# Mutating a minibinder against a bacterial DUF192 domain-containing protein

Target sequence: MLLVLFLQLEKIEINNKILYVEIADNDQKRTLGLMFRKYLPDSMGMLFIFDSSGIYPFWMKNTYIPLSIAFIDENYKIIDIFDLEPLDETSIFPLKKFRYALEVNRNWFKRNNIKVGDKVKFLFLK

Starting binder: MKNQVERVAEKYNLTLLEAFEAIQEGYEEALENASRGEKLRIIENYAKLYEKLIKKVEDEEEKKKIEEAYKETKGELIKLYKES

Co-folded model of the target and the binder:
């Protein structure tokens, strides 16, 4: 029970699908990301929140879980989706500025028919 | 496994030169947004990406343009690092 209380889980919705996300909203959390994790439930992901719209590099250093990432602009629109290879230390970023990024299990966006242009609802904001 | 430039080229239907040029602005902005320790890693990753890319380019004129773009951007990244 105590370990569960350290997780900040929030709820988002994309294309009528609910996802429970850990929030990475500071440098320490964003740098750690999903590193060292061996498993991510399909109902969960990680939402990266940046202080301003910009280009921020992502990589899979020390990250074992096959992931997909959606880059989301300040209007909550998905502007690009990439697949991320485990342990790949190559820097990845889209060609357009973004404010948020969402990491999920590999193919989760495809399986849920989520595409570039779709809007993300942050159900924890209001 | 394809490198970042090849993935961008395929995804956006670009030449390798166009893709390489398109990501250079991202590297510059990413370096500005990074902590001091991460800034050097970004410069190293950029150099490593260039080395992998140039081995796959066959056209000599395109190779020269990529080399020119690389030298210019690496110089700017180093300048931004020293000014940070």

All structures and outcomes here come from computation, not from laboratory measurement.

## Trial 1: Glu29 to Gln, Arg41 to Asp

What follows from neutralizing a charge on binder helix 2 and reversing one on helix 3?

Prediction: The rank is essentially unchanged, so the starting design remains the current lead. Gln29 still touches target Ile55 but loses the hydrogen bond to its backbone and the contact with Gly54. Asp41 rests on target Trp59 as arginine does, suggesting that this contact needs no positive charge.

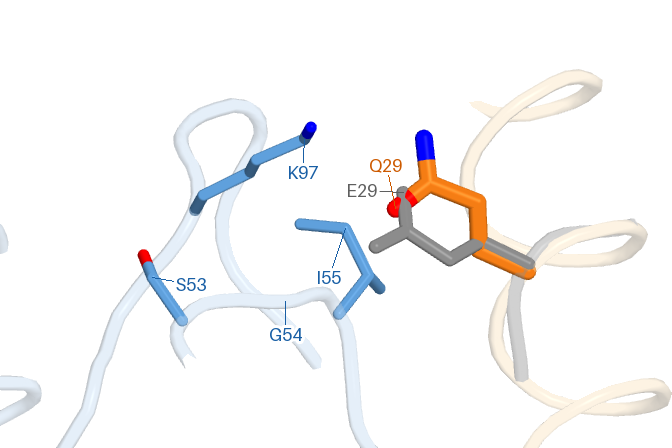
Glu29 to Gln near target Gly54 and Ile55, with the old side chain gray, the new one orange and target residues blue. Each close-up shows one of several predicted models, with close polar atoms joined by dashes; the text goes by what most predictions agree on, which may be fewer bonds.

## Trial 2: Met1 to Phe, Ile23 to Thr, Glu29 to Phe, Ile42 to Val

How do two added rings and two smaller side chains fare?

Prediction: The variant ranks lower, with no reliable placement on the target. In the current lead, binder Ile23 meets target Phe93, while Met1 and Ile42 only graze the surface. Polar threonine may suit that ring poorly, but no mutation is isolated.

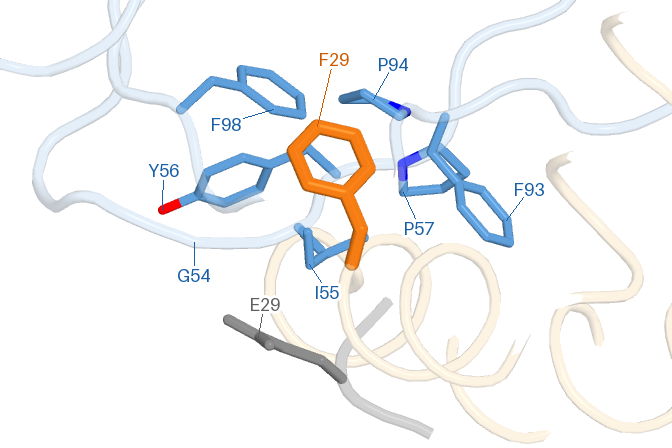
Glu29 to Phe, overlaid on the earlier pose, near target Ile55, Tyr56 and Pro57.

## Trial 3: Val8 to Ile, Glu29 to Tyr, Asn33 to Tyr, Asn45 to Val

What happens when helices 1 to 3 all become more hydrophobic?

Prediction: Binding is less likely, by the model, and the pose is uncertain. The mutations replace the binder's hydrogen-bond partners for the target's Ile55 backbone (Glu29, Asn33) and Ser91 (Asn45), and enlarge Val8 beside target Leu95. Any of these could matter.

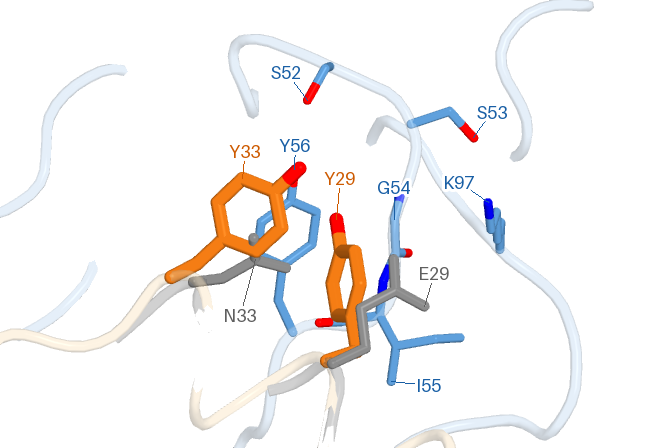
Glu29 to Tyr and Asn33 to Tyr, overlaid on the earlier pose, near target Ile55 and Tyr56.

## Trial 4: Tyr27 to Arg, Glu29 to Arg

What do two arginines on helix 2 do?

Prediction: Predicted affinity is lower, and no convincing complex forms. Binder Tyr27 lies against target Ser91 and Phe93, where a flexible, charged chain may substitute poorly for a ring. The mutation at 29 could also contribute.

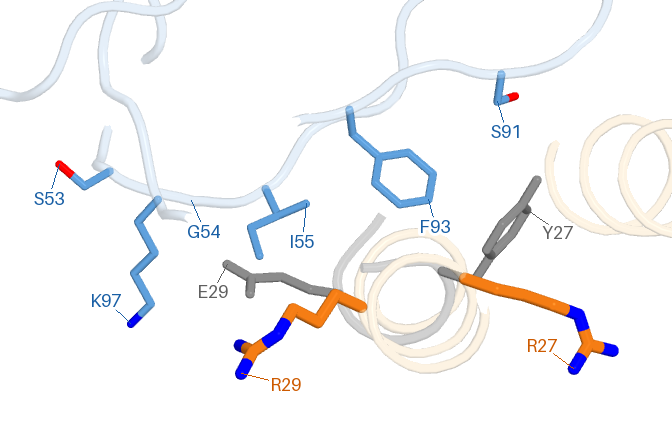
Tyr27 to Arg and Glu29 to Arg near target Ile55, Ser91 and Phe93.

## Trial 5: Gln4 to Asn, Ile23 to Val

What comes of trimming one carbon each from residues on helices 1 and 2?

Prediction: This pair ranks lower and leaves the docking unresolved. Binder Gln4 hydrogen-bonds to the target's Ser91 backbone and touches Ile92, while binder Ile23 reaches target Phe93. Either shorter replacement may fall short of its partners.

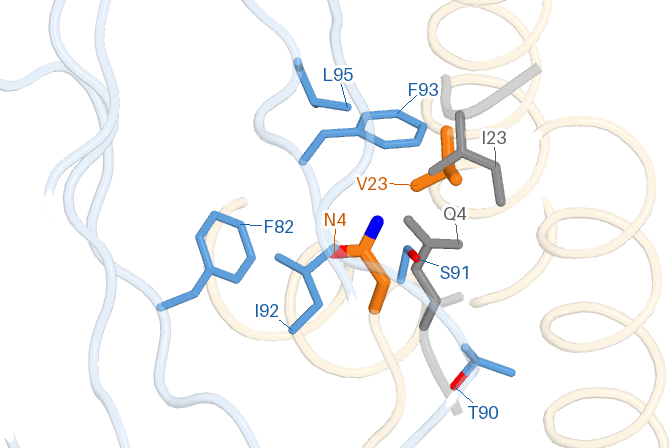
Gln4 to Asn and Ile23 to Val near target Ser91, Ile92 and Phe93.

## Trial 6: Lys11 to Ala

What if a lysine on helix 1 shrinks to a methyl group?

Prediction: The model finds binding less likely and settles on no clear pose. Binder Lys11 grips a target strand, forming a salt bridge with Asp80, hydrogen-bonding to the Ile81 backbone and lying against Phe82. Alanine has neither the charge nor the reach, which probably explains the drop.

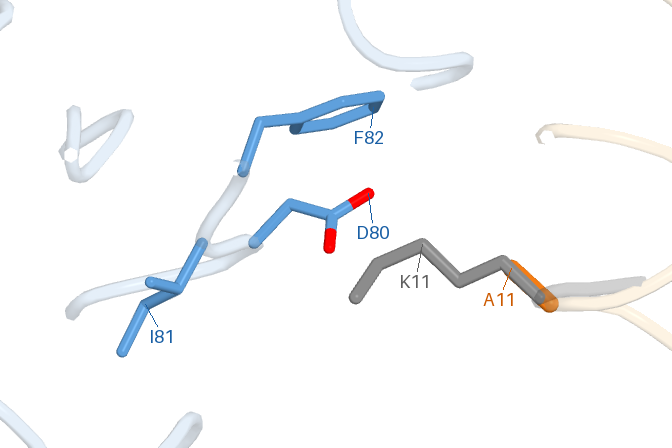
Lys11 to Ala, overlaid on the earlier pose, near target Asp80, Ile81 and Phe82.

## Trial 7: Tyr12 to Lys

How does exchanging a ring for a positive charge on helix 1 turn out?

Prediction: The rank holds about level, and the current lead stays. Binder Tyr12 hydrogen-bonds to target Asp80 and touches Leu95, whereas lysine finds no lasting partner. The binder shifts, perhaps compensating: its Ala30 moves from target Pro57 to Phe93, Ala34 meets target Pro57, and Arg41 meets target Glu89.

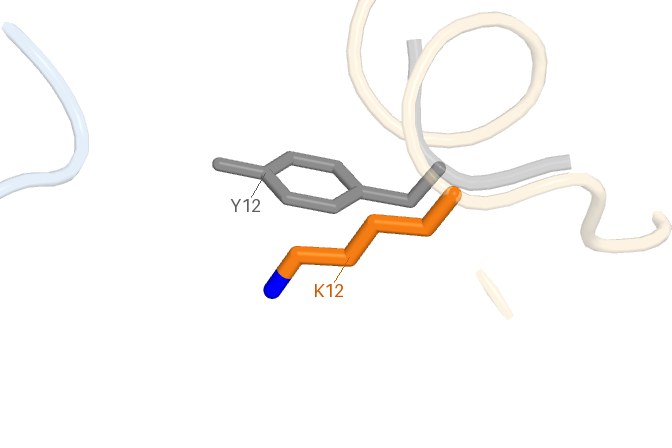
Tyr12 to Lys, with the old binder overlaid on the new pose and no target residue close enough to draw.

## Trial 8: Gln4 to His, Ala30 to Ile

What do a ring on helix 1 and a branched chain on helix 2 bring?

Prediction: Predicted affinity is much higher, and this becomes the current lead. His4 keeps contact with target Ile92, adds Phe82, and hydrogen-bonds to the backbone of Phe93 instead of Ser91. Ile30 spans target Ile55, Pro57 and Phe93, where alanine reaches only Pro57. Fuller hydrophobic coverage plausibly helps, though the mutations share the credit.

Binder Arg7 and Lys52 also gain hydrogen bonds to the target's Asp83 backbone and Thr90, respectively, while binder Glu29 and Asn33 loosen their hold around target Ile55.

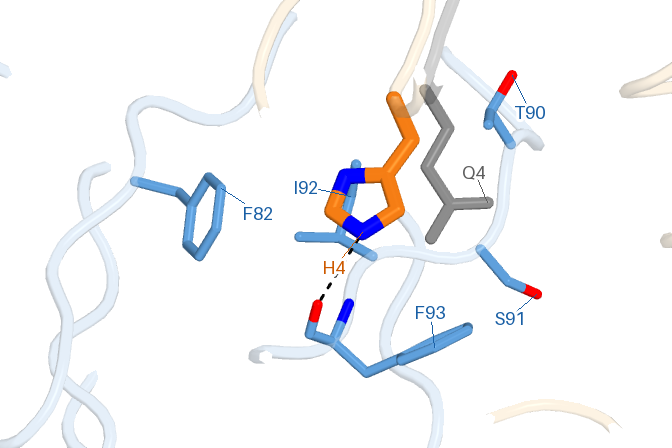
Gln4 to His near target Phe82, Ile92 and Phe93.

## Trial 9: Asn45 to Leu

How does a nonpolar residue of similar size fare on helix 3?

Prediction: It ranks far lower, without a dependable pose. Binder Asn45 hydrogen-bonds to target Ser91 and the Glu89 backbone. Leucine's side chain can do neither, and may leave that loop's polar groups unpaired.

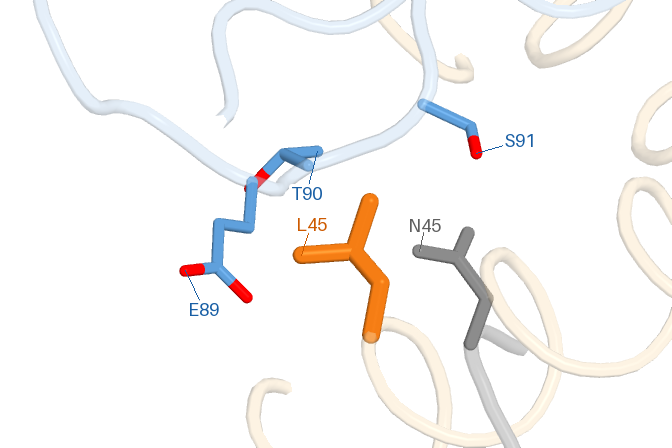
Asn45 to Leu, overlaid on the earlier pose, near target Glu89, Thr90 and Ser91.

## Trial 10: Tyr12 to Lys

What does this helix 1 mutation do alongside His4 and Ile30?

Prediction: Binding is now much less likely, by the model, and placement is uncertain. Tyrosine's links to target Asp80 and Leu95 are removed, as in trial 7. Those contacts alone cannot explain the different outcome, so the rest of the binder evidently matters.

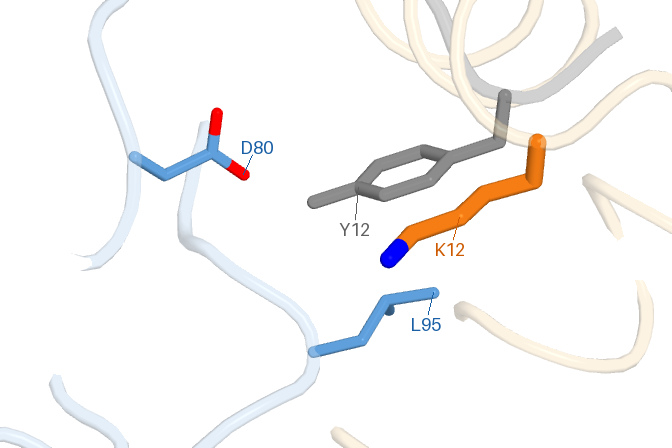
Tyr12 to Lys near target Asp80 and Leu95.

## Trial 11: Arg7 to Gln, Lys48 to Met

What follows from removing positive charges on helices 1 and 3?

Prediction: The variant ranks higher and takes over as the current lead. Gln7 gives up arginine's salt bridge with target Asp88, keeps the bond to the Asp83 backbone and settles against Phe82. Met48 touches target Glu89, where lysine has no stable contact. Binder His4 adds a bond to the target's Ser91 backbone and contact with Phe93, while binder Lys52 loses its bond to target Thr90. Closer packing may outweigh the losses.

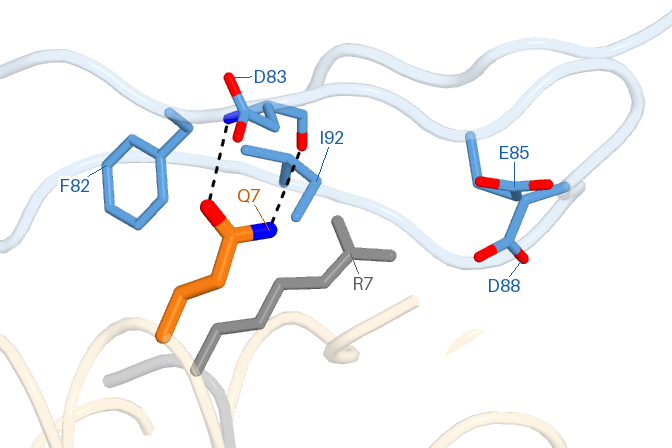
Arg7 to Gln near target Phe82, Asp83 and Asp88.

## Trial 12: Glu29 to Ala, Ile30 to Leu

What if helix 2 loses an acid and its neighbor branches differently?

Prediction: Modelled affinity is lower. Ala29 gives up only glancing contacts, and Leu30 keeps isoleucine's target partners while adding Tyr56. However, binder Lys11 loses its salt bridge with target Asp80, and binder Asn45 its bond to the target's Glu89 backbone. The local change may disturb the fit farther away.

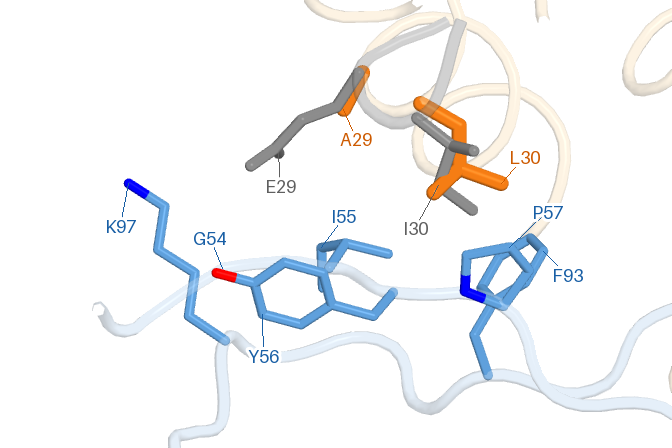
Glu29 to Ala and Ile30 to Leu near target Ile55, Tyr56, Pro57 and Phe93.

## Trial 13: Leu49 to Val, Lys52 to Glu

How do a smaller residue and a charge reversal on helix 3 fare?

Prediction: The design ranks lower. Binder Lys52 pairs with target Asp88 and touches Thr90; glutamate does neither and is probably repelled by the aspartate. Residue 49 only brushes target Thr90 either way. Binder Met48 also leaves target Glu89, although binder Asn45 gains contacts with target Thr90 and Ser91.

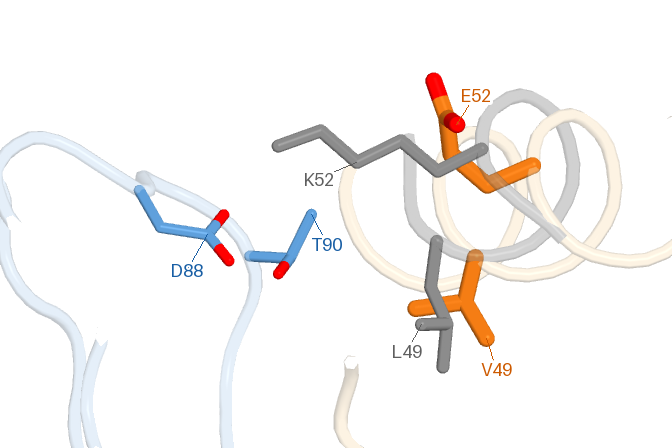
Leu49 to Val and Lys52 to Glu near target Asp88 and Thr90.

## Trial 14: Tyr12 to Lys, Leu49 to Gly, Ala69 to Ser, Tyr70 to Phe

What happens when lysine at 12 accompanies mutations on helices 3 and 4?

Prediction: Predicted affinity is higher, and all four mutations enter the current lead. Lys12 only skims tyrosine's target partners, Asp80 and Leu95. Gly49 remains marginal beside target Thr90, and residues 69 and 70 make no steady contact. Binder Tyr27 gains contact with target Ser91, while binder Lys11 loses packing against target Asp80. These small shifts do not clearly explain the gain.

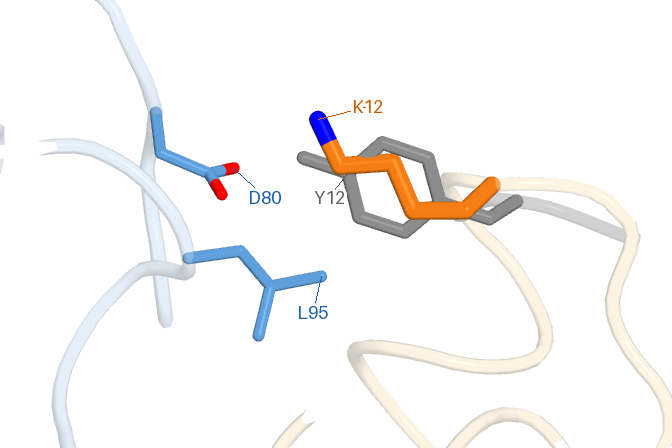
Tyr12 to Lys beside target Asp80 and Leu95.

## Trial 15: Asn45 to Glu

How does a longer, acidic residue do on helix 3?

Prediction: By the model, it is far less likely to bind. Glu45 touches target Trp59 and hydrogen-bonds to Ser91, but loses asparagine's bond to the Glu89 backbone. Since leucine also fares badly, this site may need a hydrogen-bond donor, which neither side chain supplies. Negative charge beside an acidic loop could add to the cost.

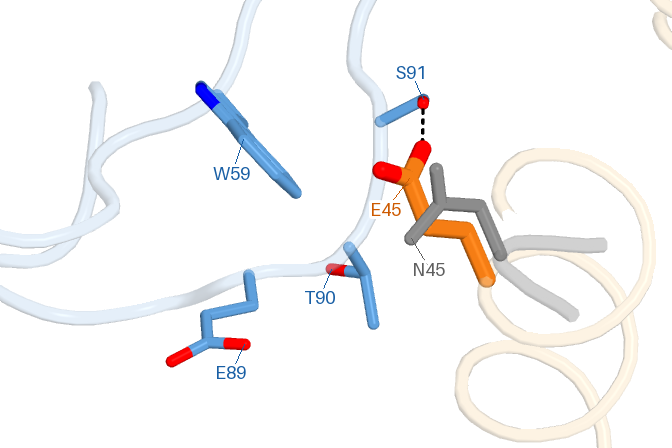
Asn45 to Glu near target Trp59, Glu89 and Ser91.

## Trial 16: Ser35 to Pro

What does proline do in the loop between helices 2 and 3?

Prediction: It ranks higher and joins the current lead. Neither residue contacts the target steadily, but binder Asn45 now reaches target Trp59. Proline restricts backbone motion, so it may help indirectly by positioning the helices.

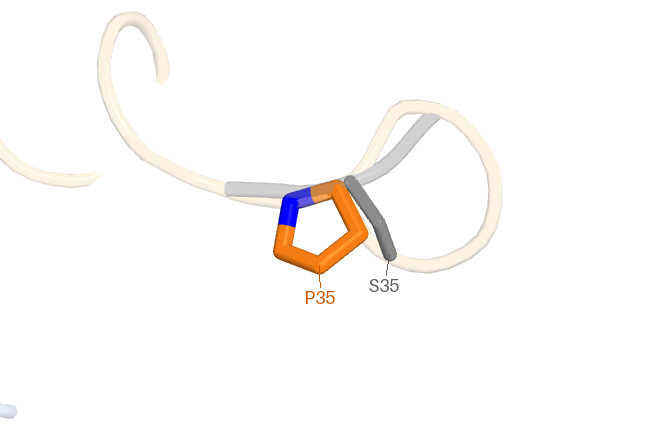
Ser35 to Pro, with no target residue close enough to draw.

## Trial 17: Val8 to Phe

What comes of a larger hydrophobic residue on helix 1?

Prediction: Computed affinity is lower, so valine stays. Binder Val8 touches target Phe82 and Leu95, whereas phenylalanine keeps only Leu95. Binder Gln7 gains packing against target Asp83, but binder Ala22 and Asn45 lose target Leu95 and Trp59, respectively. The ring may be too bulky for a close fit.

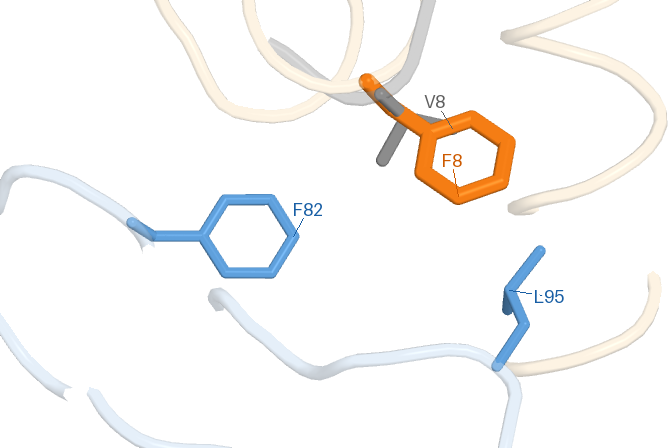
Val8 to Phe near target Phe82 and Leu95.

## The best design

The design from trial 16, which carries the mutations from trials 8, 11 and 14, ranks far higher than the start and has a confidently predicted interface.

Final binder: MKNHVEQVAEKKNLTLLEAFEAIQEGYEEILENAPRGEKLRIIENYAMGYEKLIKKVEDEEEKKKIEESFKETKGELIKLYKES

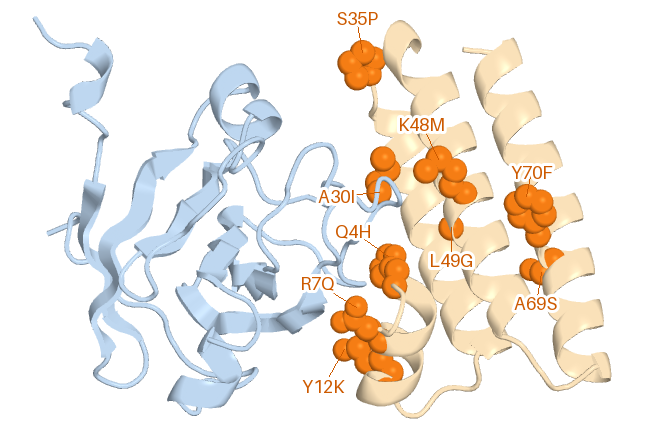
The whole final complex, with the target pale blue, the binder pale orange and side chains that differ from the start as orange spheres.

## What this target wants

The predictions favor close hydrophobic packing secured by well-placed polar groups. Binder His4, Gln7 and Val8 gather around target Phe82, with the first two also hydrogen-bonding to the target backbone. Compact Val8 and Ala22 meet target Leu95. Hydrophobic Ile23, Tyr27 and Ile30 cover target Phe93, and Ile30 extends to Ile55 and Pro57. Binder Met48 lies along target Glu89 and Thr90.

The model also prefers positive charges at binder positions 11 and 52, facing target Asp80 and Asp88, and a small neutral amide at 45, beside target Ser91 and Trp59. Proline suits the binder loop at 35, while the value of lysine at 12 depends on the surrounding sequence.

The predictions argue against Phe8, Ala11, Leu45 and Glu45 in the binder, each tested alone. Shortening residue 4 or 23, or introducing Arg27, Leu30 or Glu52, also looks unfavorable, though these are tested only in combinations.